The target was a bacterial winged helix-turn-helix transcriptional regulator.

Target sequence: MQSTSMYHERLALYAKAMAHPVRIFILETLVAEGEMLSGVLFERLNIARSTLSQHLKELKEVGLINGKEEPPKIYYSINVKNWNEAKQMLNTFFK

Starting nanobody (VHH), numbered sequentially along the chain: QVQLVETGGGSVQAGDSLTLSCAASERIDDFAVIGWYRQVPGKEREPVAALRVLADKTNYADSVEGRFTISRDNAKNTMYLRMSSLKPEDTAVYYCAAGVYPRPSGKYDYWGQGTQVTVSS

In silico complex, binder last:
Amino acid sequence: MQSTSMYHERLALYAKAMAHPVRIFILETLVAEGEMLSGVLFERLNIARSTLSQHLKELKEVGLINGKEEPPKIYYSINVKNWNEAKQMLNTFFK
Amino acid sequence: QVQLVETGGGSVQAGDSLTLSCAASERIDDFAVIGWYRQVPGKEREPVAALRVLADKTNYADSVEGRFTISRDNAKNTMYLRMSSLKPEDTAVYYCAAGVYPRPSGKYDYWGQGTQVTVSS
């Protein structure tokens, strides 16, 4: 059977997670700043909190960011291993 | 489980240079932060150097800035601490560390076993 593979599915998930300007901004900010509180991200983006939460959830579910809970705070950062995987897969795909 | 193994420790004279190596069982580029700590008996382990991997940004303790350099070689899965102008005060057990979160305040996920550096006057 010739259909999509786990490779195609993973590449598509990474690409889909990156396919929004707010999510690109979040990723770039976390690369540059390291670990950030959700409240600090909120202040930089001028969007509703529920909208920010949804973007963070989408990035976290695909594995591009970590959310670390240290109640009452949540810290976000790049998942470096998965970031490198996404980078390698995209580089290979675009050759 | 990530393993970190330090090598390169030893006894040297004040003013000498020494390079410590830390081999990792995983890619160095896949950590968020890597670093070196040291411990003198009877004191708490203290940070020496840290590198935030994606930002390629280094921090050093004031006592070693200008004398020590953290670096890495991703092809060899190894991080380094190049120590120059060594002083007797640099005598300690040195530990490498790595973390999946970029927290330079010393709460790392993985630690090496340590290597002794002794600097004689």
């Amino acid at each position: 059977m010739q259909s999509t593979s786990m490779y195609h599915e993973r590449l598509a998930l990474y690409a889909k997670a990156m396919a929004h300007p707010v999510r690109i901004f979040i990723l770039e900010t976390l690369v540059a700043e390291g670990e950030m509180l959700s409240g600090v991200l909120f202040e930089r983006l001028n969007i509703a909190r529920s909208t920010l939460s949804q973007h963070l959830k989408e990035l976290k579910e695909v594995g591009l960011i970590n959310g670390k809970e240290e109640p009452p705070k949540i810290y976000y950062s790049i998942n470096v291993k998965n970031w490198n995987e996404a980078k390698q897969m995209l580089n290979t795909f675009f050759k | 489980q990530v393993q970190l193994v330090e090598t390169g420790g030893g006894s040297v004279q004040a003013g000498d240079s020494l390079t410590l190596s830390c081999a990792a069982s995983e890619r160095i580029d896949d950590f968020a932060v890597i670093g070196w700590y040291r411990q003198v008996p009877g004191k708490e382990r203290e940070p020496v150097a840290a590198l935030r991997v994606l930002a390629d940004k280094t921090n050093y303790a004031d006592s070693v800035e200008g004398r020590f350099t953290i670096s890495r070689d991703n092809a060899k899965n190894t991080m380094y601490l190049r120590m120059s102008s060594l002083k007797p005060e640099d005598t300690a057990v040195y530990y490498c560390a790595a973390g999946v979160y970029p927290r330079p305040s010393g709460k790392y996920d993985y630690w090496g076993q340590g290597t002794q550096v002794t600097v004689s006057s």

All structures and binding changes described here were predicted by computation, and none was measured.

## Mutant 1: Pro102Val + Pro104Thr

In the binder's CDR3, Pro102 rested against target Gly34, Glu35 and Ser77, while Pro104 had no lasting contact. Under these mutations, the interface was predicted to become weaker, so the starting design remained the parent, the best design so far and the basis of the next mutant.

Val102 made a backbone-to-backbone hydrogen bond with target Glu35, and Thr104 also bonded to that residue. However, binder Tyr101 shifted from target Lys68 to Ser77, a rearrangement that may have cost more than the new bonds supplied.

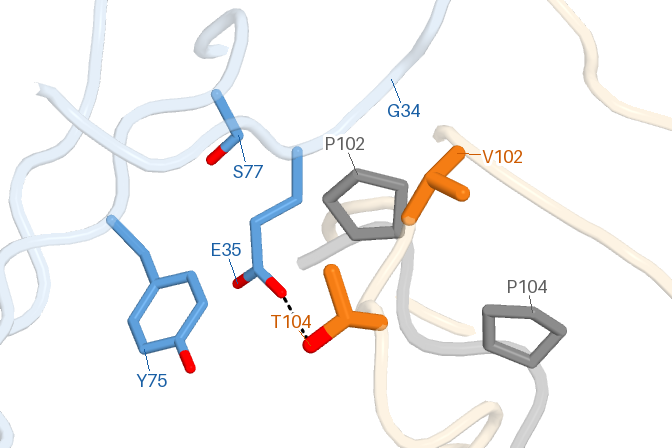
Pro102Val + Pro104Thr, with old side chains in gray, new ones in orange, and target Gly34, Glu35, Tyr75 and Ser77 in blue. In every panel, a dashed line is a polar contact in that particular model; the text goes by what most predictions agree on, which may be fewer bonds.

## Mutant 2: Tyr101Trp + Pro102His

Larger rings replaced binder Tyr101, which lay against target Asn66 and Lys68, and Pro102, on the target's Gly34–Glu35 loop. This yielded a binder predicted to grip less firmly than the parent. Trp101 kept only Asn66, and His102 merely grazed the loop, suggesting that one or both rings fitted poorly.

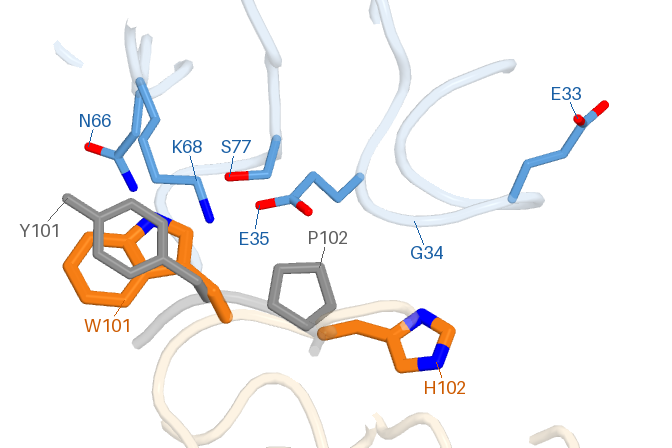
Tyr101Trp + Pro102His beside target Gly34, Glu35, Asn66 and Lys68.

## Mutant 3: Asp30Ser + Leu54Asp

Asp30 in CDR1 touched target Lys81 and hydrogen-bonded to Asn84; Leu54 in CDR2 sat among target Val31, Ile78, Val80 and Trp83. With both replaced, the modelled complex seemed far more loosely bound. The binder could not be placed reliably. Burying a carboxylate among nonpolar groups was a likely penalty, although the loss of Asp30 may have contributed.

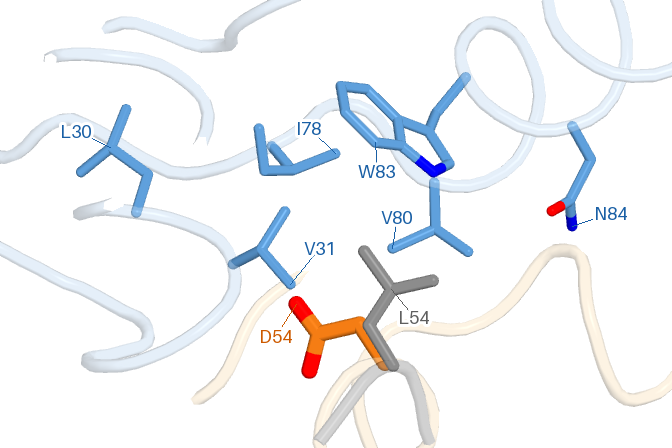
Leu54Asp laid onto the parent's pose, near target Val31, Ile78, Val80 and Trp83.

## Mutant 4: Val33Ile + Ala55Ile

Binder Val33 in CDR1 had no persistent contact, and Ala55 in CDR2 only brushed target Val31. Under these mutations, the predicted interface became stronger, and the mutant became the parent.

Ile55 now packed against Val31, which binder Leu54 relinquished, while Ile33 still made no steady contact. Better coverage of a nonpolar side chain was the plausible gain, but neither mutation was tested alone.

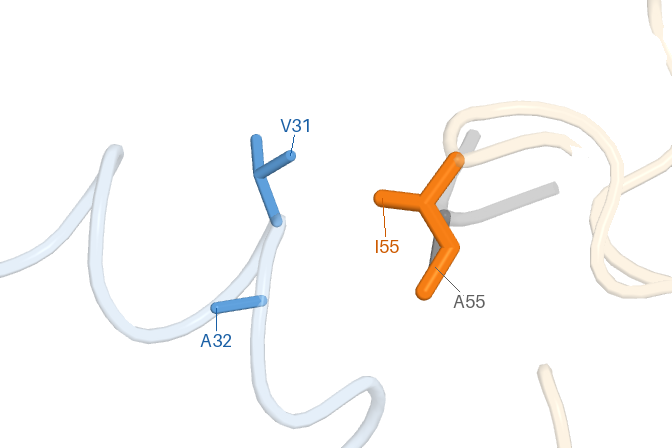
Ala55Ile beside target Val31 and Ala32.

## Mutant 5: Pro102Val + Arg103Tyr

Binder Pro102 touched target Gly34 and Ser77. Its neighbour Arg103 formed salt bridges with target Glu35 and Glu70, close to the like charge of Lys68. Replacing both yielded a binder expected to hold less firmly than the parent.

Tyr103 lay against Glu35 but could not pair with its charge. Val102 gained its backbone bond, and binder Tyr101 again left Lys68, so either mutation could have been responsible.

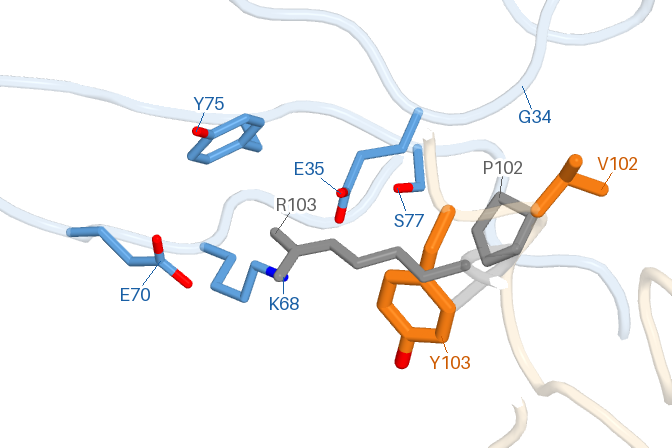
Pro102Val + Arg103Tyr near target Gly34, Glu35, Lys68 and Glu70.

## Mutant 6: Gly99Ala + Tyr101Val

In CDR3, Gly99 had no regular target partner, while Tyr101 leaned on target Asn66 and Lys68. With these mutations, the computed complex seemed more loosely bound.

Val101 met target Glu35 instead. Binder Pro102 lost target Ser77, and Arg103 lost its packing against Glu35 and its salt bridge to Glu70, suggesting that the disturbance spread along CDR3.

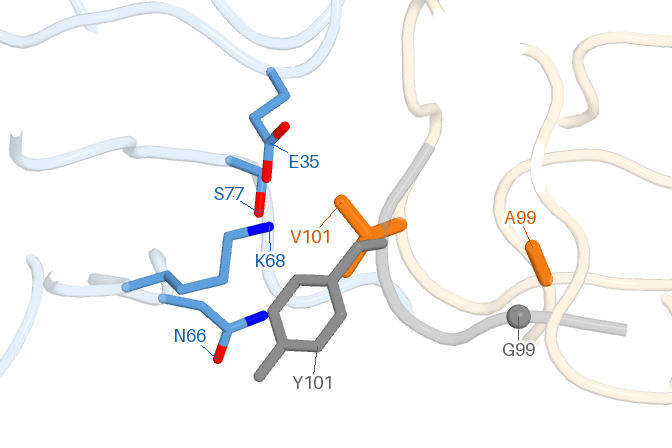
Gly99Ala + Tyr101Val with target Glu35, Asn66, Lys68 and Ser77.

## Mutant 7: Arg52Ile + Arg103His

Arg52 in CDR2 hydrogen-bonded to the backbone of target Val31 and Ala32, and binder Arg103 paired with target Glu35 and Glu70. Under their replacement, the interface was predicted to weaken.

Ile52 made no lasting contact, and His103 only skimmed target Glu35 and Lys68. Carbonyls near the end of a helix are good acceptors for arginine, and isoleucine presumably left that opportunity unused.

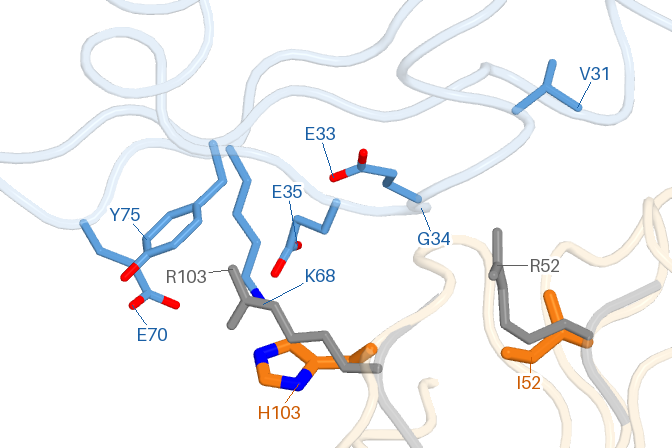
Arg52Ile + Arg103His near target Val31, Glu35, Lys68 and Glu70.

## Mutant 8: Ile55Val + Tyr101Phe

Binder Ile55, against target Val31, lost a carbon, and Tyr101, against target Asn66 and Lys68, lost its hydroxyl. The resulting binder was predicted to grip about as firmly as the parent, which was retained. Both smaller residues kept the same partners, so the deleted groups appeared dispensable.

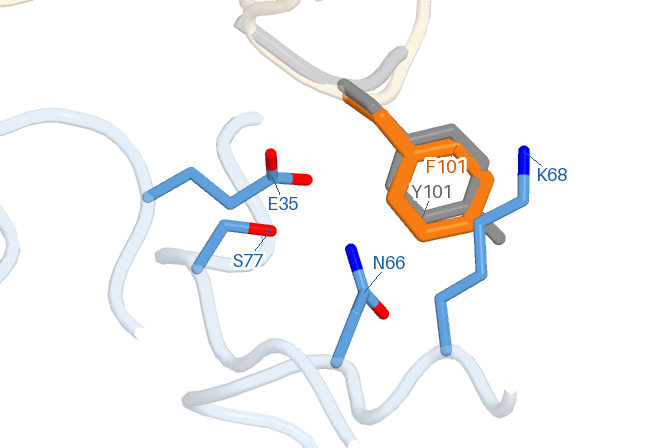
Tyr101Phe beside target Asn66 and Lys68.

## Mutant 9: Arg52Lys + Tyr101Leu

Binder Arg52 bonded to the target backbone at Val31 and Ala32, and Tyr101 contacted target Asn66 and Lys68. With lysine and leucine in their places, the modelled complex seemed looser.

Lys52 found no stable partner, and Leu101 kept only Asn66. Binder Ile55 and Pro102 also lost target Val31 and Gly34, respectively. Positive charge alone apparently could not reproduce arginine's hydrogen bonding, though the missing aromatic ring may also have mattered.

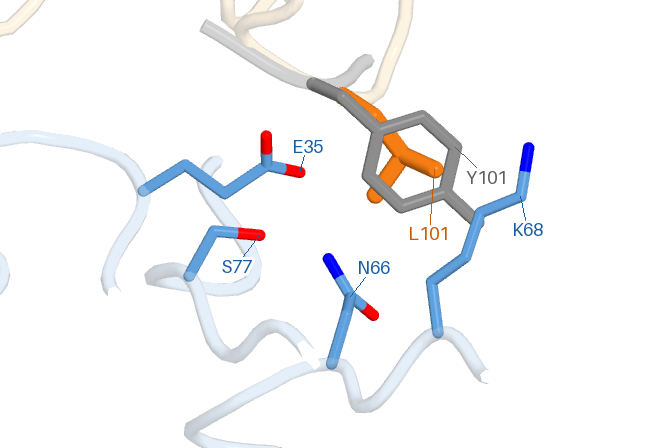
Tyr101Leu beside target Asn66 and Lys68.

## Mutant 10: Asp29Gln + Leu54Trp

Binder Asp29 in CDR1 bonded through its backbone to target Asn84, and Leu54 nestled against target Ile78 and Val80. Under these mutations, the predicted interface became much weaker. No dependable binding geometry emerged. Since glutamine retains the same backbone groups, crowding by the large indole was the likelier cause.

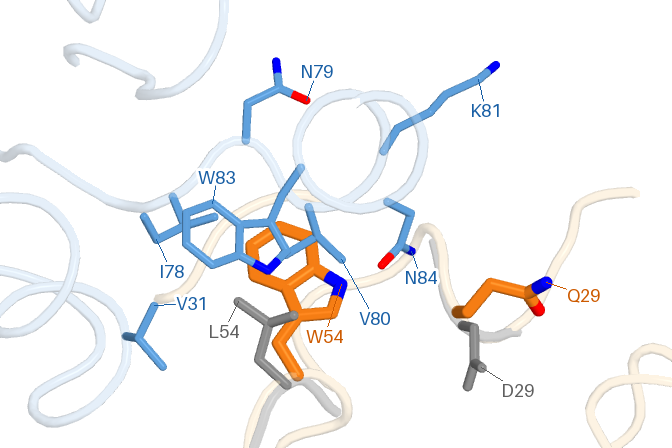
Asp29Gln + Leu54Trp superimposed on the parent's pose, near target Ile78, Val80, Trp83 and Asn84.

## Mutant 11: Phe31His + Arg103Tyr

Binder Phe31 lightly touched target Val80, while Arg103 paired with target Glu35 and Glu70. Mutating both yielded a binder predicted to grip far less firmly than the parent. Its placement was too uncertain for contacts to explain the loss; Phe31 may have helped to shape CDR1.

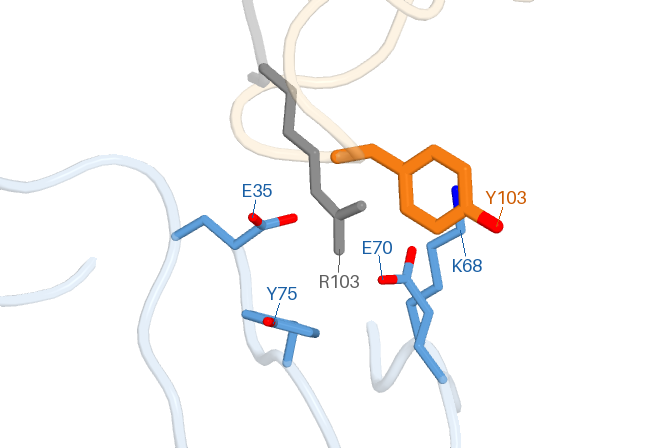
Arg103Tyr laid onto the parent's pose, near target Glu35, Lys68, Glu70 and Tyr75.

## Mutant 12: Ala32Val + Leu54Trp

The binder's Ala32 grazed target Val80, and its Leu54 contacted target Ile78 and Val80. With both enlarged, the computed complex seemed much more loosely bound. Tryptophan at position 54 again came without a credible docking arrangement, which supported the idea of limited room there without proving it.

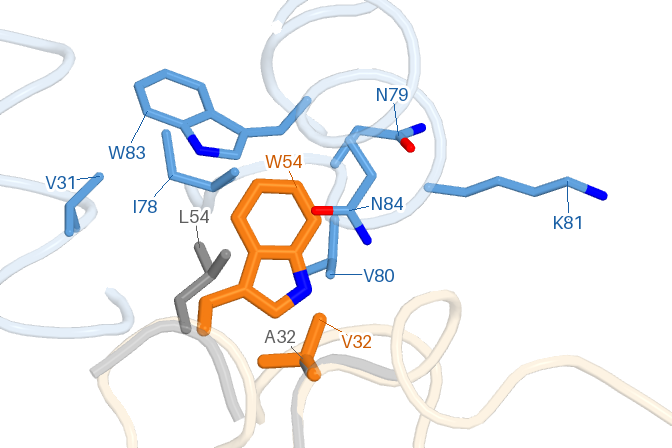
Ala32Val + Leu54Trp superimposed on the parent's pose, near target Val31, Ile78, Val80 and Trp83.

## Mutant 13: Asp29Gln + Arg52Ser

Binder Asp29 hydrogen-bonded to target Asn84, and Arg52 to the main chain of target Val31 and Ala32. Under these mutations, the interface was expected to weaken. Gln29 preserved the backbone bond, whereas Ser52 made no steady contact, probably because it was too short to reach the helix.

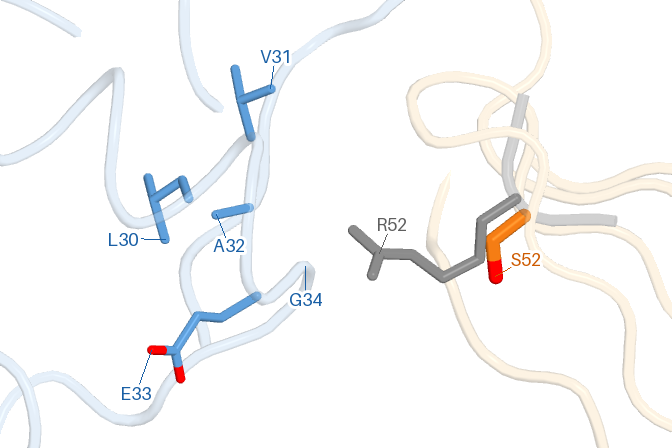
Arg52Ser near target Val31, Ala32 and Glu33.

## Mutant 14: Arg52Leu + Arg103Asn

Neutral residues replaced binder Arg52, which held the target backbone, and Arg103, which paired with target Glu35 and Glu70. This yielded a binder with a far weaker predicted grip than the parent's. No trustworthy pose remained to inspect, but removing polar anchors from both CDR2 and CDR3 was a reasonable explanation.

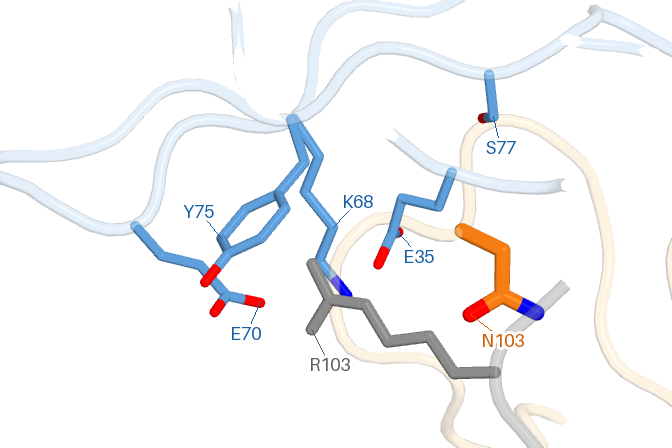
Arg103Asn laid onto the parent's pose, near target Glu35, Lys68 and Glu70.

## Mutant 15: Arg27Lys + Arg103Met

Binder Arg27 had no lasting contact, while Arg103 formed its salt bridges beside target Lys68. With these mutations, the modelled complex seemed about as tightly bound, and the parent was kept.

Lys27 remained unengaged, and Met103 packed along target Glu35 and Lys68. The salt bridges thus appeared replaceable, perhaps because a long, flexible, neutral chain preserved packing while relieving repulsion from Lys68.

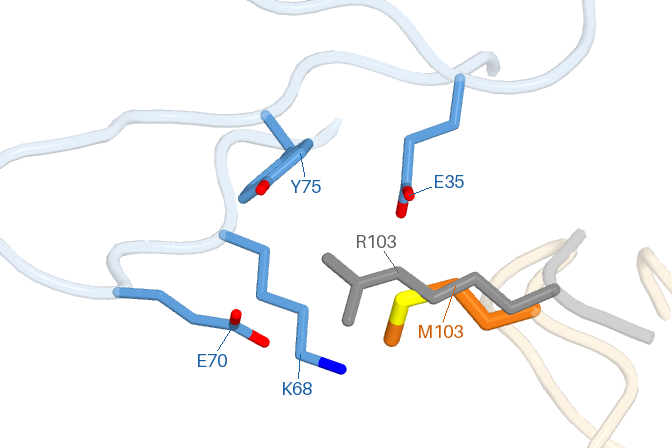
Arg103Met among target Glu35, Lys68, Glu70 and Tyr75.

## Mutant 16: Asp29Glu + Pro104Thr

Binder Asp29 made its backbone bond to target Asn84, and Pro104 had no settled partner. Under these mutations, the interface was predicted to strengthen, and both were carried into the new parent.

Glu29 kept the same bond and Thr104 made no steady contact, so the contacts did not explain the gain.

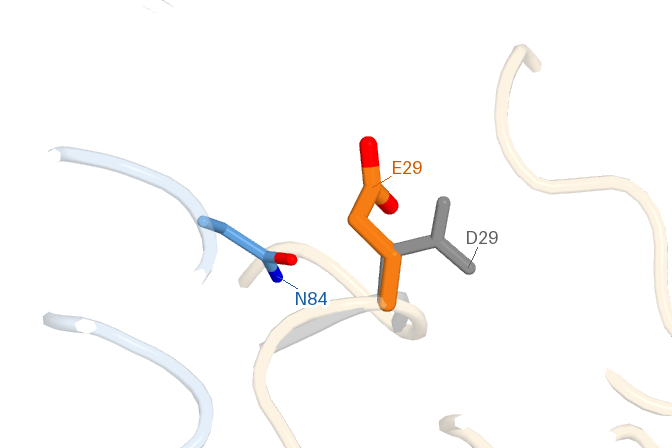
Asp29Glu beside target Asn84.

## Mutant 17: Tyr101Val + Arg103Tyr

Binder Tyr101 still rested on target Asn66 and Lys68, and Arg103 still paired with target Glu35 and Glu70. Their mutation yielded a binder expected to hold less firmly than the parent. Val101 only brushed target Glu35 and Ser77, and Tyr103 scarcely met Glu35, so little seemed to replace the lost contacts.

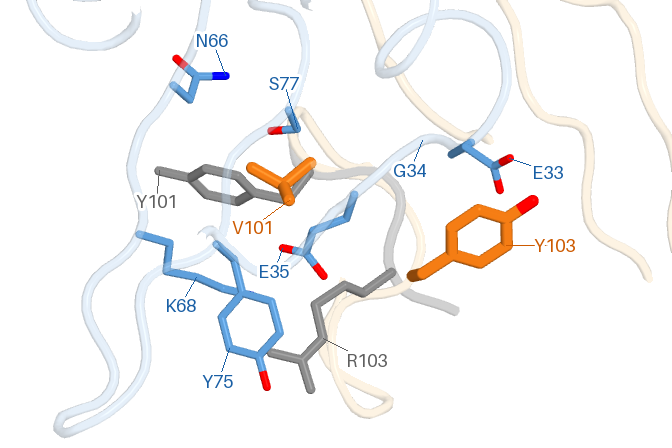
Tyr101Val + Arg103Tyr near target Glu35, Asn66, Lys68 and Ser77.

## Mutant 18: Pro102Val + Arg103Tyr

This pair recurred in a parent now carrying Glu29 and Thr104, where Pro102 touched target Gly34 and Ser77, and Arg103 engaged target Glu35 and Glu70. With the pair, the computed complex seemed more loosely bound.

Val102 bonded to the Glu35 backbone, but Tyr103 made only glancing contacts. Binder Tyr101 again exchanged target Lys68 for Ser77 and a hydrogen bond to Asn66. These gains apparently did not cover the losses.

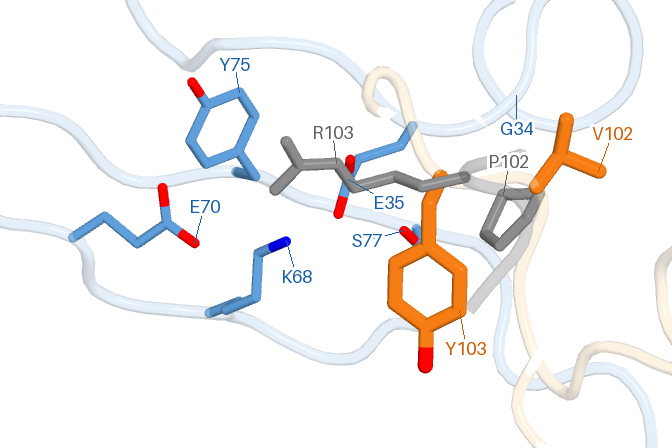
Pro102Val + Arg103Tyr with target Gly34, Glu35, Lys68 and Ser77.

## Mutant 19: Tyr101Val + Pro102Val

Valines replaced binder Tyr101, on target Asn66 and Lys68, and Pro102, on target Gly34 and Ser77. Under these mutations, the predicted interface became stronger, and the mutant replaced the parent.

Val101 packed against target Glu35 and Ser77. Val102 touched Gly34 and bonded to the Glu35 backbone, plausibly through the amide hydrogen that proline lacks. Binder Thr104 now hydrogen-bonded to Glu35 and Leu54 regained target Val31, although Arg103 lost its salt bridges and its packing against Glu35.

Each valine had previously appeared only in mutants predicted to bind more weakly. Together, the smaller residue at 101 may have let the new backbone pairing settle without displacing a bulky ring.

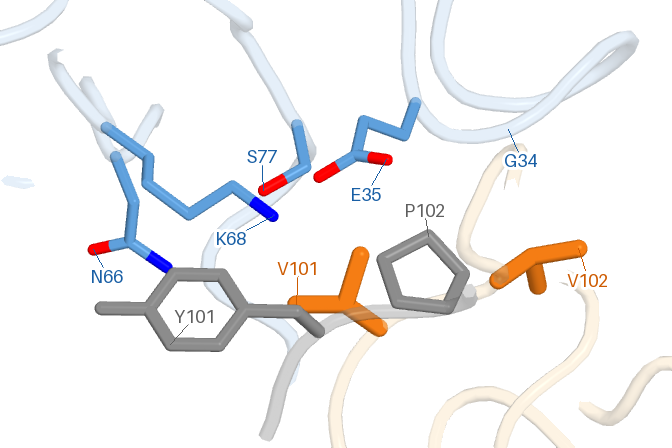
Tyr101Val + Pro102Val near target Gly34, Glu35 and Ser77.

## The resulting design

Mutant 19 was the best overall and was predicted to bind far more strongly than the starting nanobody. It carried Asp29Glu + Val33Ile + Ala55Ile + Tyr101Val + Pro102Val + Pro104Thr.

Final sequence: QVQLVETGGGSVQAGDSLTLSCAASERIEDFAIIGWYRQVPGKEREPVAALRVLIDKTNYADSVEGRFTISRDNAKNTMYLRMSSLKPEDTAVYYCAAGVVVRTSGKYDYWGQGTQVTVSS

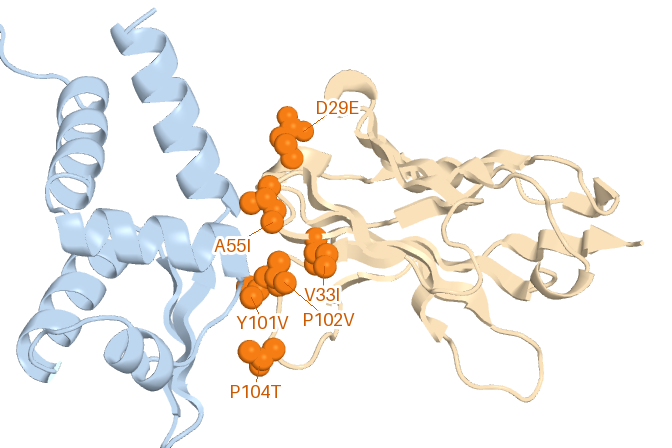
The final complex, with the target in pale blue, the binder in pale orange, and side chains that differ from the start as orange spheres.

## What the predictions favored

In CDR2, the predictions favored leucine at 54 against target Val31, Ile78, Val80 and Trp83, with isoleucine or valine at 55 covering Val31. At 52, only arginine among the residues tried bonded to the target backbone. In CDR1, the backbone of residue 29 and the side chain of Asp30 engaged target Asn84, with Asp30 also resting on Lys81.

In CDR3, they favored valines at 101 and 102 together with threonine at 104, combining compact packing with hydrogen bonds to target Glu35. While proline occupied 102, tyrosine or phenylalanine suited 101. Position 103 accepted long, flexible arginine or methionine, and its salt bridges were not essential.

The predictions argued against aspartate or tryptophan at 54, replacing Arg52, rings or a short polar group at 103, and either CDR3 valine without the other. Because every mutant carried paired changes, these preferences remained inferences about combinations of residues.